Mutating a nanobody against an ASCH domain protein

The target is an ASCH domain-containing protein from Actinomycetota, possibly just one domain of it: MLELGLPGSHRARLNALVMAQQKTATAGLWDEYLEEGELVEEVGEHLYLVNDLGEPIGEIEVTRVDIRKFKDVDLEFALAEGESFEDIEHWRKEHRAFWSANAEPEMQSAGHEGWRITNESLVVCVWFRLVKRNS

The starting binder is a 118-residue nanobody: QVQLQESGGGLVQAGGSLRLSCAASGYDLVGFDVGWYRQAPGKEREFVAAIIGGRNTEYADSVKGRFTISRDNAKNTVYLQMNSLKPEDTAVYYCAARRVFRLGNVYWGQGTQVTVSS

Predicted starting complex, target first:
Amino acid sequence: MLELGLPGSHRARLNALVMAQQKTATAGLWDEYLEEGELVEEVGEHLYLVNDLGEPIGEIEVTRVDIRKFKDVDLEFALAEGESFEDIEHWRKEHRAFWSANAEPEMQSAGHEGWRITNESLVVCVWFRLVKRNS
Amino acid sequence: QVQLQESGGGLVQAGGSLRLSCAASGYDLVGFDVGWYRQAPGKEREFVAAIIGGRNTEYADSVKGRFTISRDNAKNTVYLQMNSLKPEDTAVYYCAARRVFRLGNVYWGQGTQVTVSS
């Protein structure tokens, strides 16, 4: 099951981007996967896209997983995220700002004193495609 | 893994105010989208308010202008300030959270009862 965003207008917007095949990728931070003890998504994995009622509206298949340094994330991936990043510097600015505000405090409170998002931080780039729309 | 606890519910007269709080056990909510939902008896759970992407706030039309969602990072707490309460606001209020930018599940609290008497 794939729950994009919180229920409401944000989920509806993200779901619409996936259903229109405009959003075909999402980014995660490797250190957050490790801290939570979660496995990275695997190629060929199927996930059901759900609405606010938990009903499947579609199905995606993971097609590619790259773990890249923050500085090495490229425009192809930024465009595939489907959230209106027009160039890679815009993607980097927004993600650095977000992860500085959110991941740094989390990592520090988990005992990783001095942890910061840097150009060397590992980004989990998950690519997927829509494989089924439910009628 | 993430455990959310709501507080601040209770009985209040119509026109009154309450402030609900949502705190996570052992986790910093800074990395999360956080929202409030409510469920009245015999009805489906409905959206009330959310903080998305760290700063963007959204509200259901039925509560705009009366309810305010806010985040206090120093206290690791998300609040729902509810003013001008009406009997139709009576419900169990739930906090929900999900990590931003990642595939994953929504975590839910156990709920806090809000009862607005006329």

The site combines the target's N-terminal stretch, from Met1 to Arg11, an acidic patch around Glu32, Glu36 and Glu38, and a helix carrying Phe98, Asn102 and Glu106. Numbering is sequential along each chain, with no antibody scheme applied. All the structures and binding outcomes here come from computation, not experiment.

1. The first step combines G53L in CDR2 with R98V and V106T in CDR3. Binder Gly53 grazes target Phe98, binder Arg98 lies along target Leu4, Gly5 and Leu6 and hydrogen-bonds to the Glu3 backbone, and binder Val106 touches that same Glu3. The predicted binding outcome, compared with the starting design, is a large gain, and all three mutations are carried forward. Leu53 now rests on target Phe98, Val98 still covers target Gly5 and Leu6, and Thr106 hydrogen-bonds to target Glu3 and Arg11. Binder Gly104 and Asn105 also gain bonds to the Glu3 backbone, while binder Glu58 loses its bond to target Ser9. CDR3 probably pairs more closely with the target's N-terminus, but no single mutation can be credited.

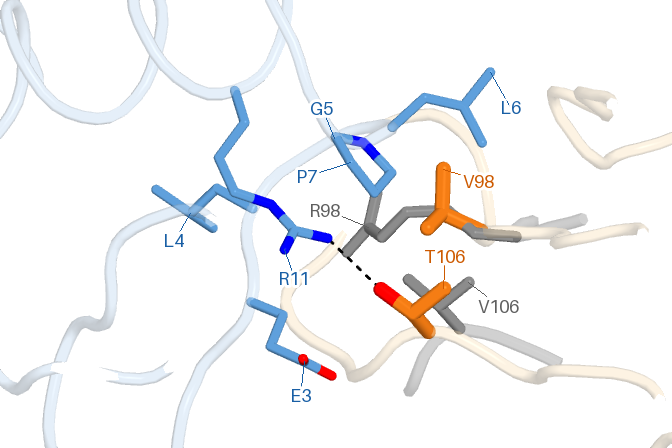
V106T and R98V beside target Glu3, Gly5, Leu6 and Arg11, with old side chains gray, new ones orange and target residues blue. Each close-up shows one of several predicted models, with close polar atoms joined by dashes; only those that persist from model to model count as bonds in the text.

2. T106Y replaces the threonine bonded to target Glu3 and Arg11. The variant's predicted affinity, set against the best design so far, comes out far behind. It has no reliable placement on the target, so there are no new contacts to read. A tyrosine ring may be too bulky where the chains run so close.

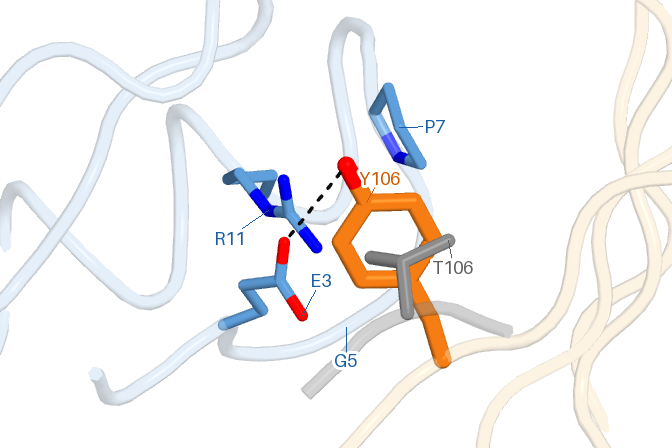
T106Y with target Glu3, Gly5, Pro7 and Arg11.

3. N105L changes a CDR3 asparagine that hydrogen-bonds to the target backbone at Met1 and Glu3. The prediction is essentially no change in affinity, and Asn105 stays. Leucine lies against the same residues, so nonpolar contact may make up for the lost bonds.

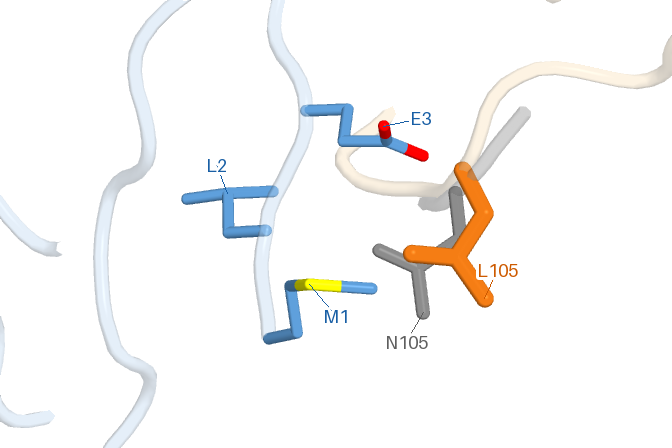
N105L with target Met1, Leu2 and Glu3.

4. D33F changes a CDR1 aspartate that sits against target Leu6. Were the binder to take it on, the expected result would be a large loss of binding. No convincing complex emerges. Phenylalanine sounds like a natural partner for leucine, but there may be no room for a ring.

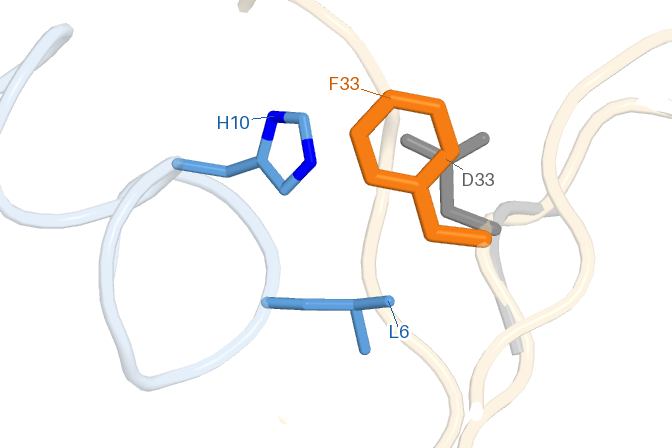
D33F laid onto the earlier design's pose, with target Leu6 and His10.

5. D28S changes a CDR1 aspartate that touches target Glu106 and hydrogen-bonds to target Ser109. Against the best design so far, the computed outcome is a gain in binding, and the mutation is kept. Serine only brushes Ser109, so new contacts don't explain it. The likely benefit is removing a negative charge from beside a glutamate.

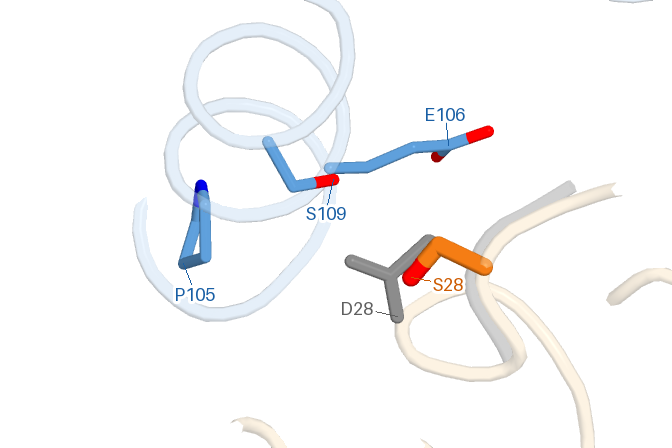
D28S with target Pro105, Glu106 and Ser109.

6. V98T, R99Y and L103R come together in CDR3. Binder Val98 covers target Gly5 and Leu6, Arg99 forms salt bridges with target Glu32, Glu36 and Glu106, and Leu103 nestles among target Leu2, Thr26, Glu41 and Phe128. Modelled affinity falls far behind the best design so far, and the binding geometry is uncertain. Giving up salt bridges and putting a charge in a partly hydrophobic recess could both hurt, but the effects can't be separated.

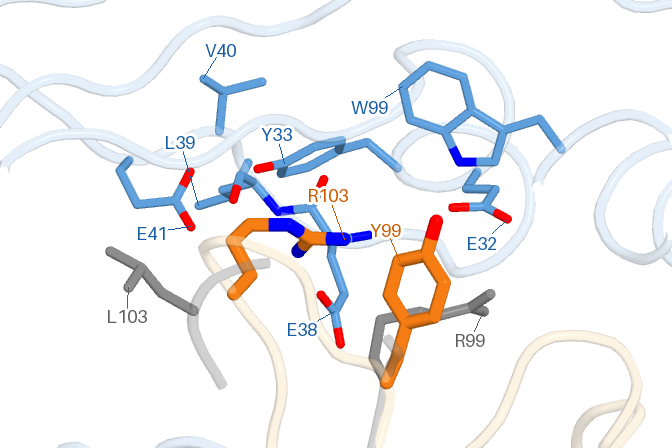
L103R and R99Y laid onto the earlier design's pose, with target Glu32, Tyr33, Glu38 and Glu41.

7. F32Y adds a hydroxyl to a CDR1 phenylalanine that has no consistent contact with the target. The predicted outcome is about the same affinity, so Phe32 stays. The tyrosine hydrogen-bonds to target Glu36, but that bond may only replace one to water.

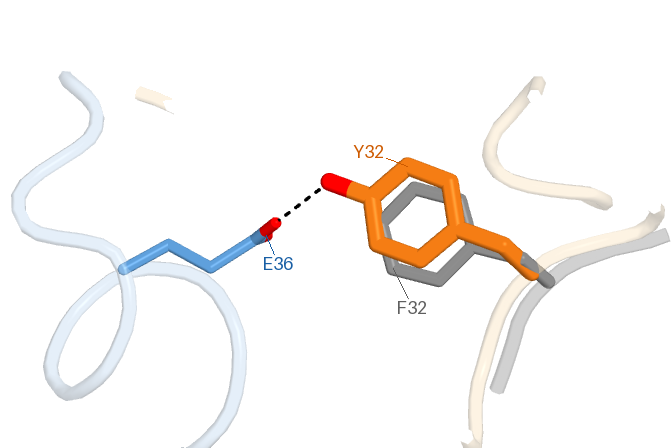
F32Y with target Glu36.

8. I52T changes the CDR2 isoleucine resting on target His10. With this mutation, the binder would be expected to bind much more weakly. Threonine makes no lasting contact, and binder Tyr27 loses touch with target Glu35 and Glu106, although binder Arg99 gains a salt bridge to target Glu38. The smaller, more polar side chain probably fails to cover the histidine.

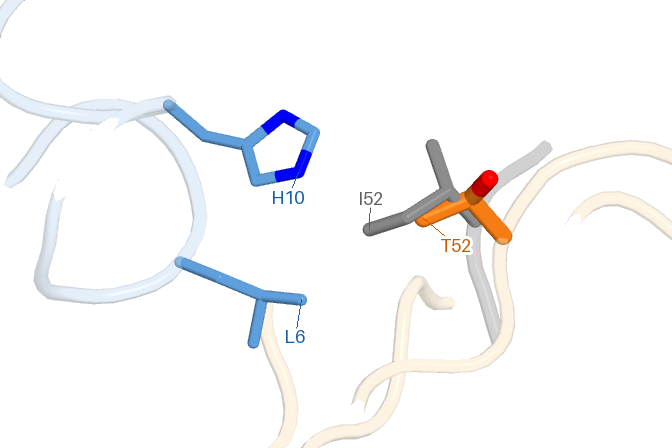
I52T with target Leu6 and His10.

9. This step combines I52T, L103Y and N105L. Binder Ile52 meets target His10, Leu103 fills the recess by target Leu2 and Thr26, and Asn105 bonds to the target's Glu3 backbone. The predicted binding outcome, relative to the best design so far, is a large loss, with no trustworthy structure to inspect. I52T could account for it alone, so this says little about L103Y.

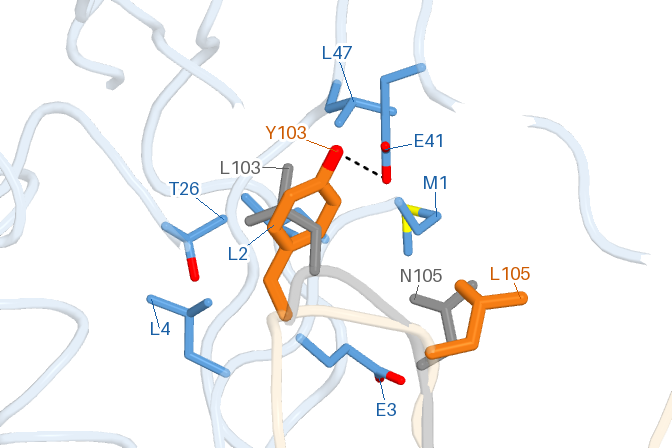
L103Y and N105L with target Met1, Leu2, Glu3, Thr26 and Glu41.

10. L53F, F101Y and R102S are tried together. Binder Leu53 touches target Phe98, while Phe101 sits against target His95, Phe98 and Trp99 and bonds through its backbone to target Thr26. Binder Arg102 contacts target Gly28 and Tyr33 and pairs with Glu36 and Glu38. The variant's computed affinity comes out far behind. Phe53 still reaches target Phe98, but Tyr101 loses target Trp99 and Thr26, Ser102 holds on to nothing, and binder Gly104 loses its backbone bond. The missing salt bridges are a plausible cause, though not an isolated one.

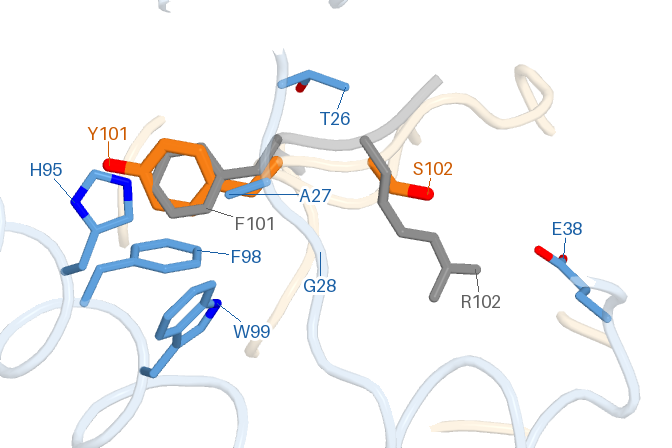
F101Y and R102S with target Thr26, Glu38, His95, Phe98 and Trp99.

11. G31L adds a side chain in CDR1, where glycine only skims target Asn102 and Glu106. The prediction is a gain of affinity, and this becomes the best design so far. Leucine contacts target Glu32, Phe98, Asn102 and Ala103, apparently filling an empty space beside the helix. Binder Ser28 takes over from Tyr27 in bonding to target Glu106, and binder Arg55 gains a salt bridge to target Glu94.

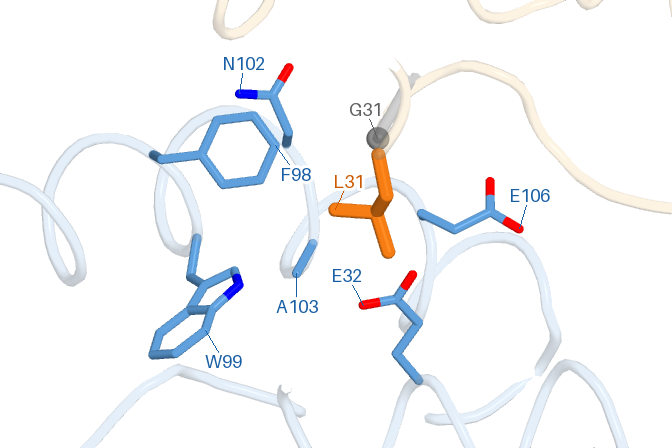
G31L with target Glu32, Phe98, Asn102, Ala103 and Glu106.

12. D33Y changes the binder aspartate next to target Leu6. Were it adopted, the modelled result would be a large loss of binding. As with phenylalanine, no dependable complex forms, which suggests that the ring's bulk is the trouble and a hydroxyl doesn't relieve it.

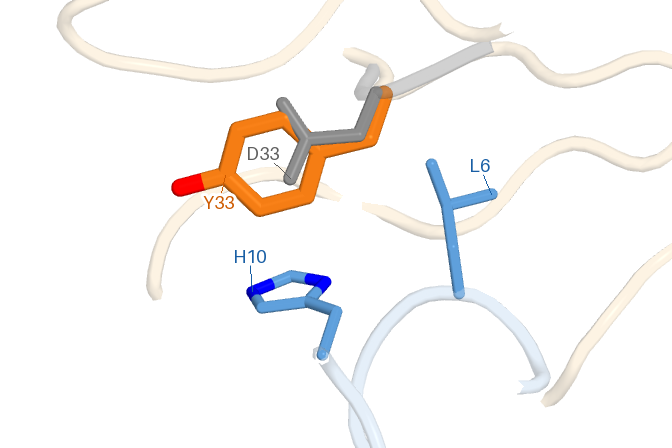
D33Y with target Leu6 and His10.

13. Y27K, V30L and D33E all fall in CDR1. Tyr27 touches target Glu36, Val30 touches target Asn102 and Glu106, and Asp33 touches target Leu6. Compared with the best design so far, predicted binding is a wash, and none is kept. Lys27 adds a salt bridge to target Glu38, Leu30 meets target Pro105 and Glu106, and Glu33 stays on target Leu6. Binder Arg55 loses its salt bridge, so gains and losses may cancel.

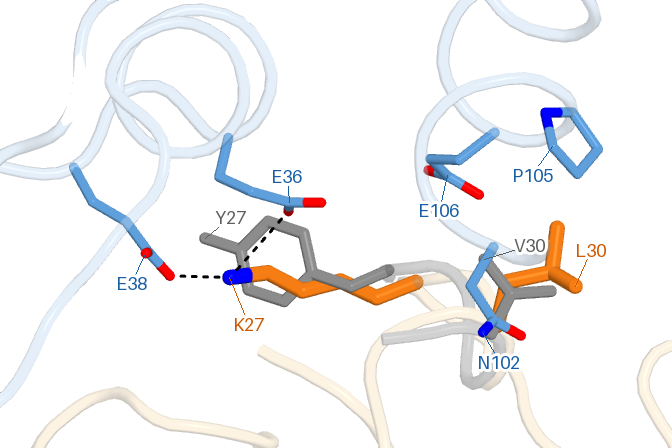
V30L and Y27K with target Glu36, Glu38, Asn102, Pro105 and Glu106.

14. G104A adds a methyl group to the CDR3 glycine that bonds backbone to backbone with target Glu3. Predicted affinity comes out behind the best design so far. Alanine only grazes target Leu2, Glu3 and Leu4, and both it and binder Thr106 lose their backbone bonds to Glu3. Glycine's small size or flexibility probably permits that close pairing.

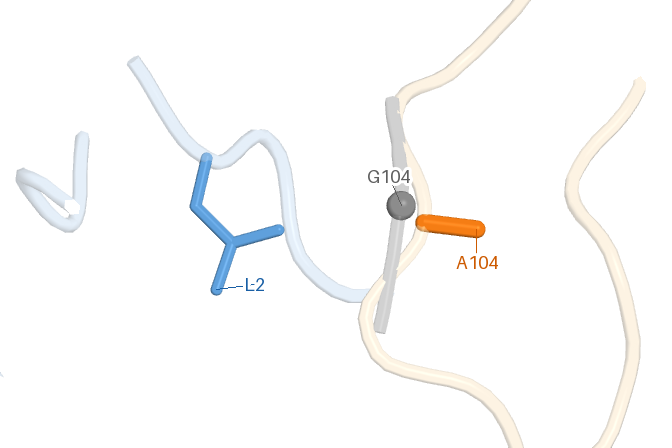
G104A with target Leu2.

15. L31V shortens the leucine lying against target Glu32, Phe98, Asn102 and Ala103. The computed outcome is a loss of affinity. Valine touches target Asn102 and Glu106, the residues glycine skimmed, and binder Ser28 loses its bond to Glu106. Reach seems to matter here as well as hydrophobicity.

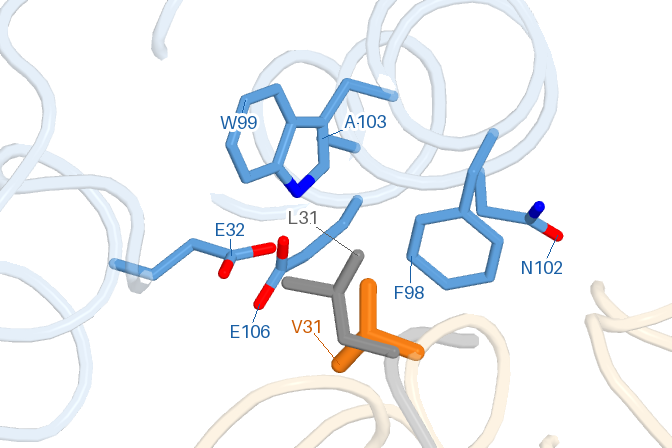
L31V with target Glu32, Phe98, Asn102, Ala103 and Glu106.

16. I52R puts arginine in place of the isoleucine on target His10. If the binder took it on, binding would be expected to drop sharply. The variant can't be placed with confidence. Together with I52T, this suggests that the position prefers a medium-sized nonpolar side chain.

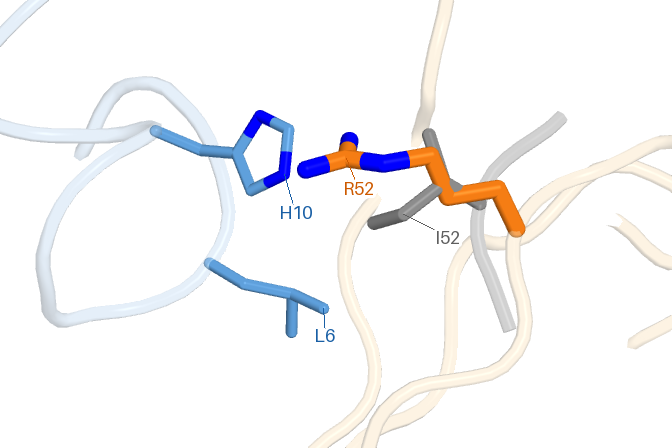
I52R laid onto the earlier design's pose, with target Leu6 and His10.

17. Y27N replaces the CDR1 tyrosine that leans on target Glu36. The predicted binding outcome is about even with the best design so far, so Tyr27 stays. Asparagine keeps the contact and adds a hydrogen bond to Glu36, which suggests that the ring is dispensable and the extra bond worth little.

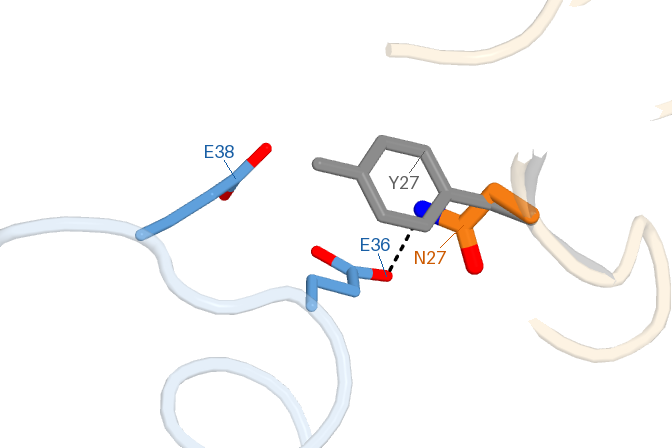
Y27N with target Glu36 and Glu38.

The best design overall comes from step 11 and carries D28S, G31L, G53L, R98V and V106T. It has a confidently modelled interface and is predicted to bind far better than the start.

Its sequence is: QVQLQESGGGLVQAGGSLRLSCAASGYSLVLFDVGWYRQAPGKEREFVAAIILGRNTEYADSVKGRFTISRDNAKNTVYLQMNSLKPEDTAVYYCAAVRVFRLGNTYWGQGTQVTVSS

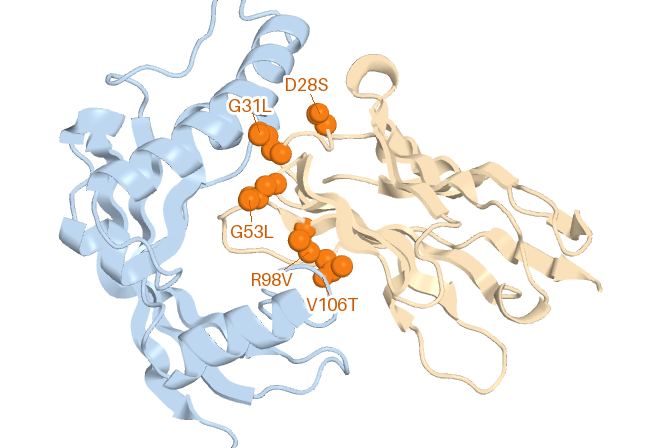
The whole final complex, with the target pale blue, the binder pale orange and side chains that differ from the start as orange spheres.

So what does this target want? Along its N-terminal stretch, the predictions favor a close-fitting CDR3, with binder Gly104 and Thr106 bonding to target Glu3 and binder Val98 and Leu103 supplying nonpolar contact. Around target Phe98 they favor a hydrophobic cluster of binder Leu31, Leu53, Val100 and Phe101, and on target His10 they favor binder Ile52. The acidic patch is met by binder Arg99 and Arg102. Single mutations support the choices at binder positions 28, 31, 52, 104 and 106, while the others rest on contacts or grouped mutations.

The predictions argue against aromatic rings at binder positions 33 and 106, an aspartate at 28 where serine avoids the charge, polar or charged replacements at 52, a shorter side chain at 31 and even a methyl at 104. Removing either of those CDR3 arginines also looks risky. Positions 27, 32 and 105 tolerate the changes tried, but an extra hydrogen bond to target Glu36 brings no predicted gain.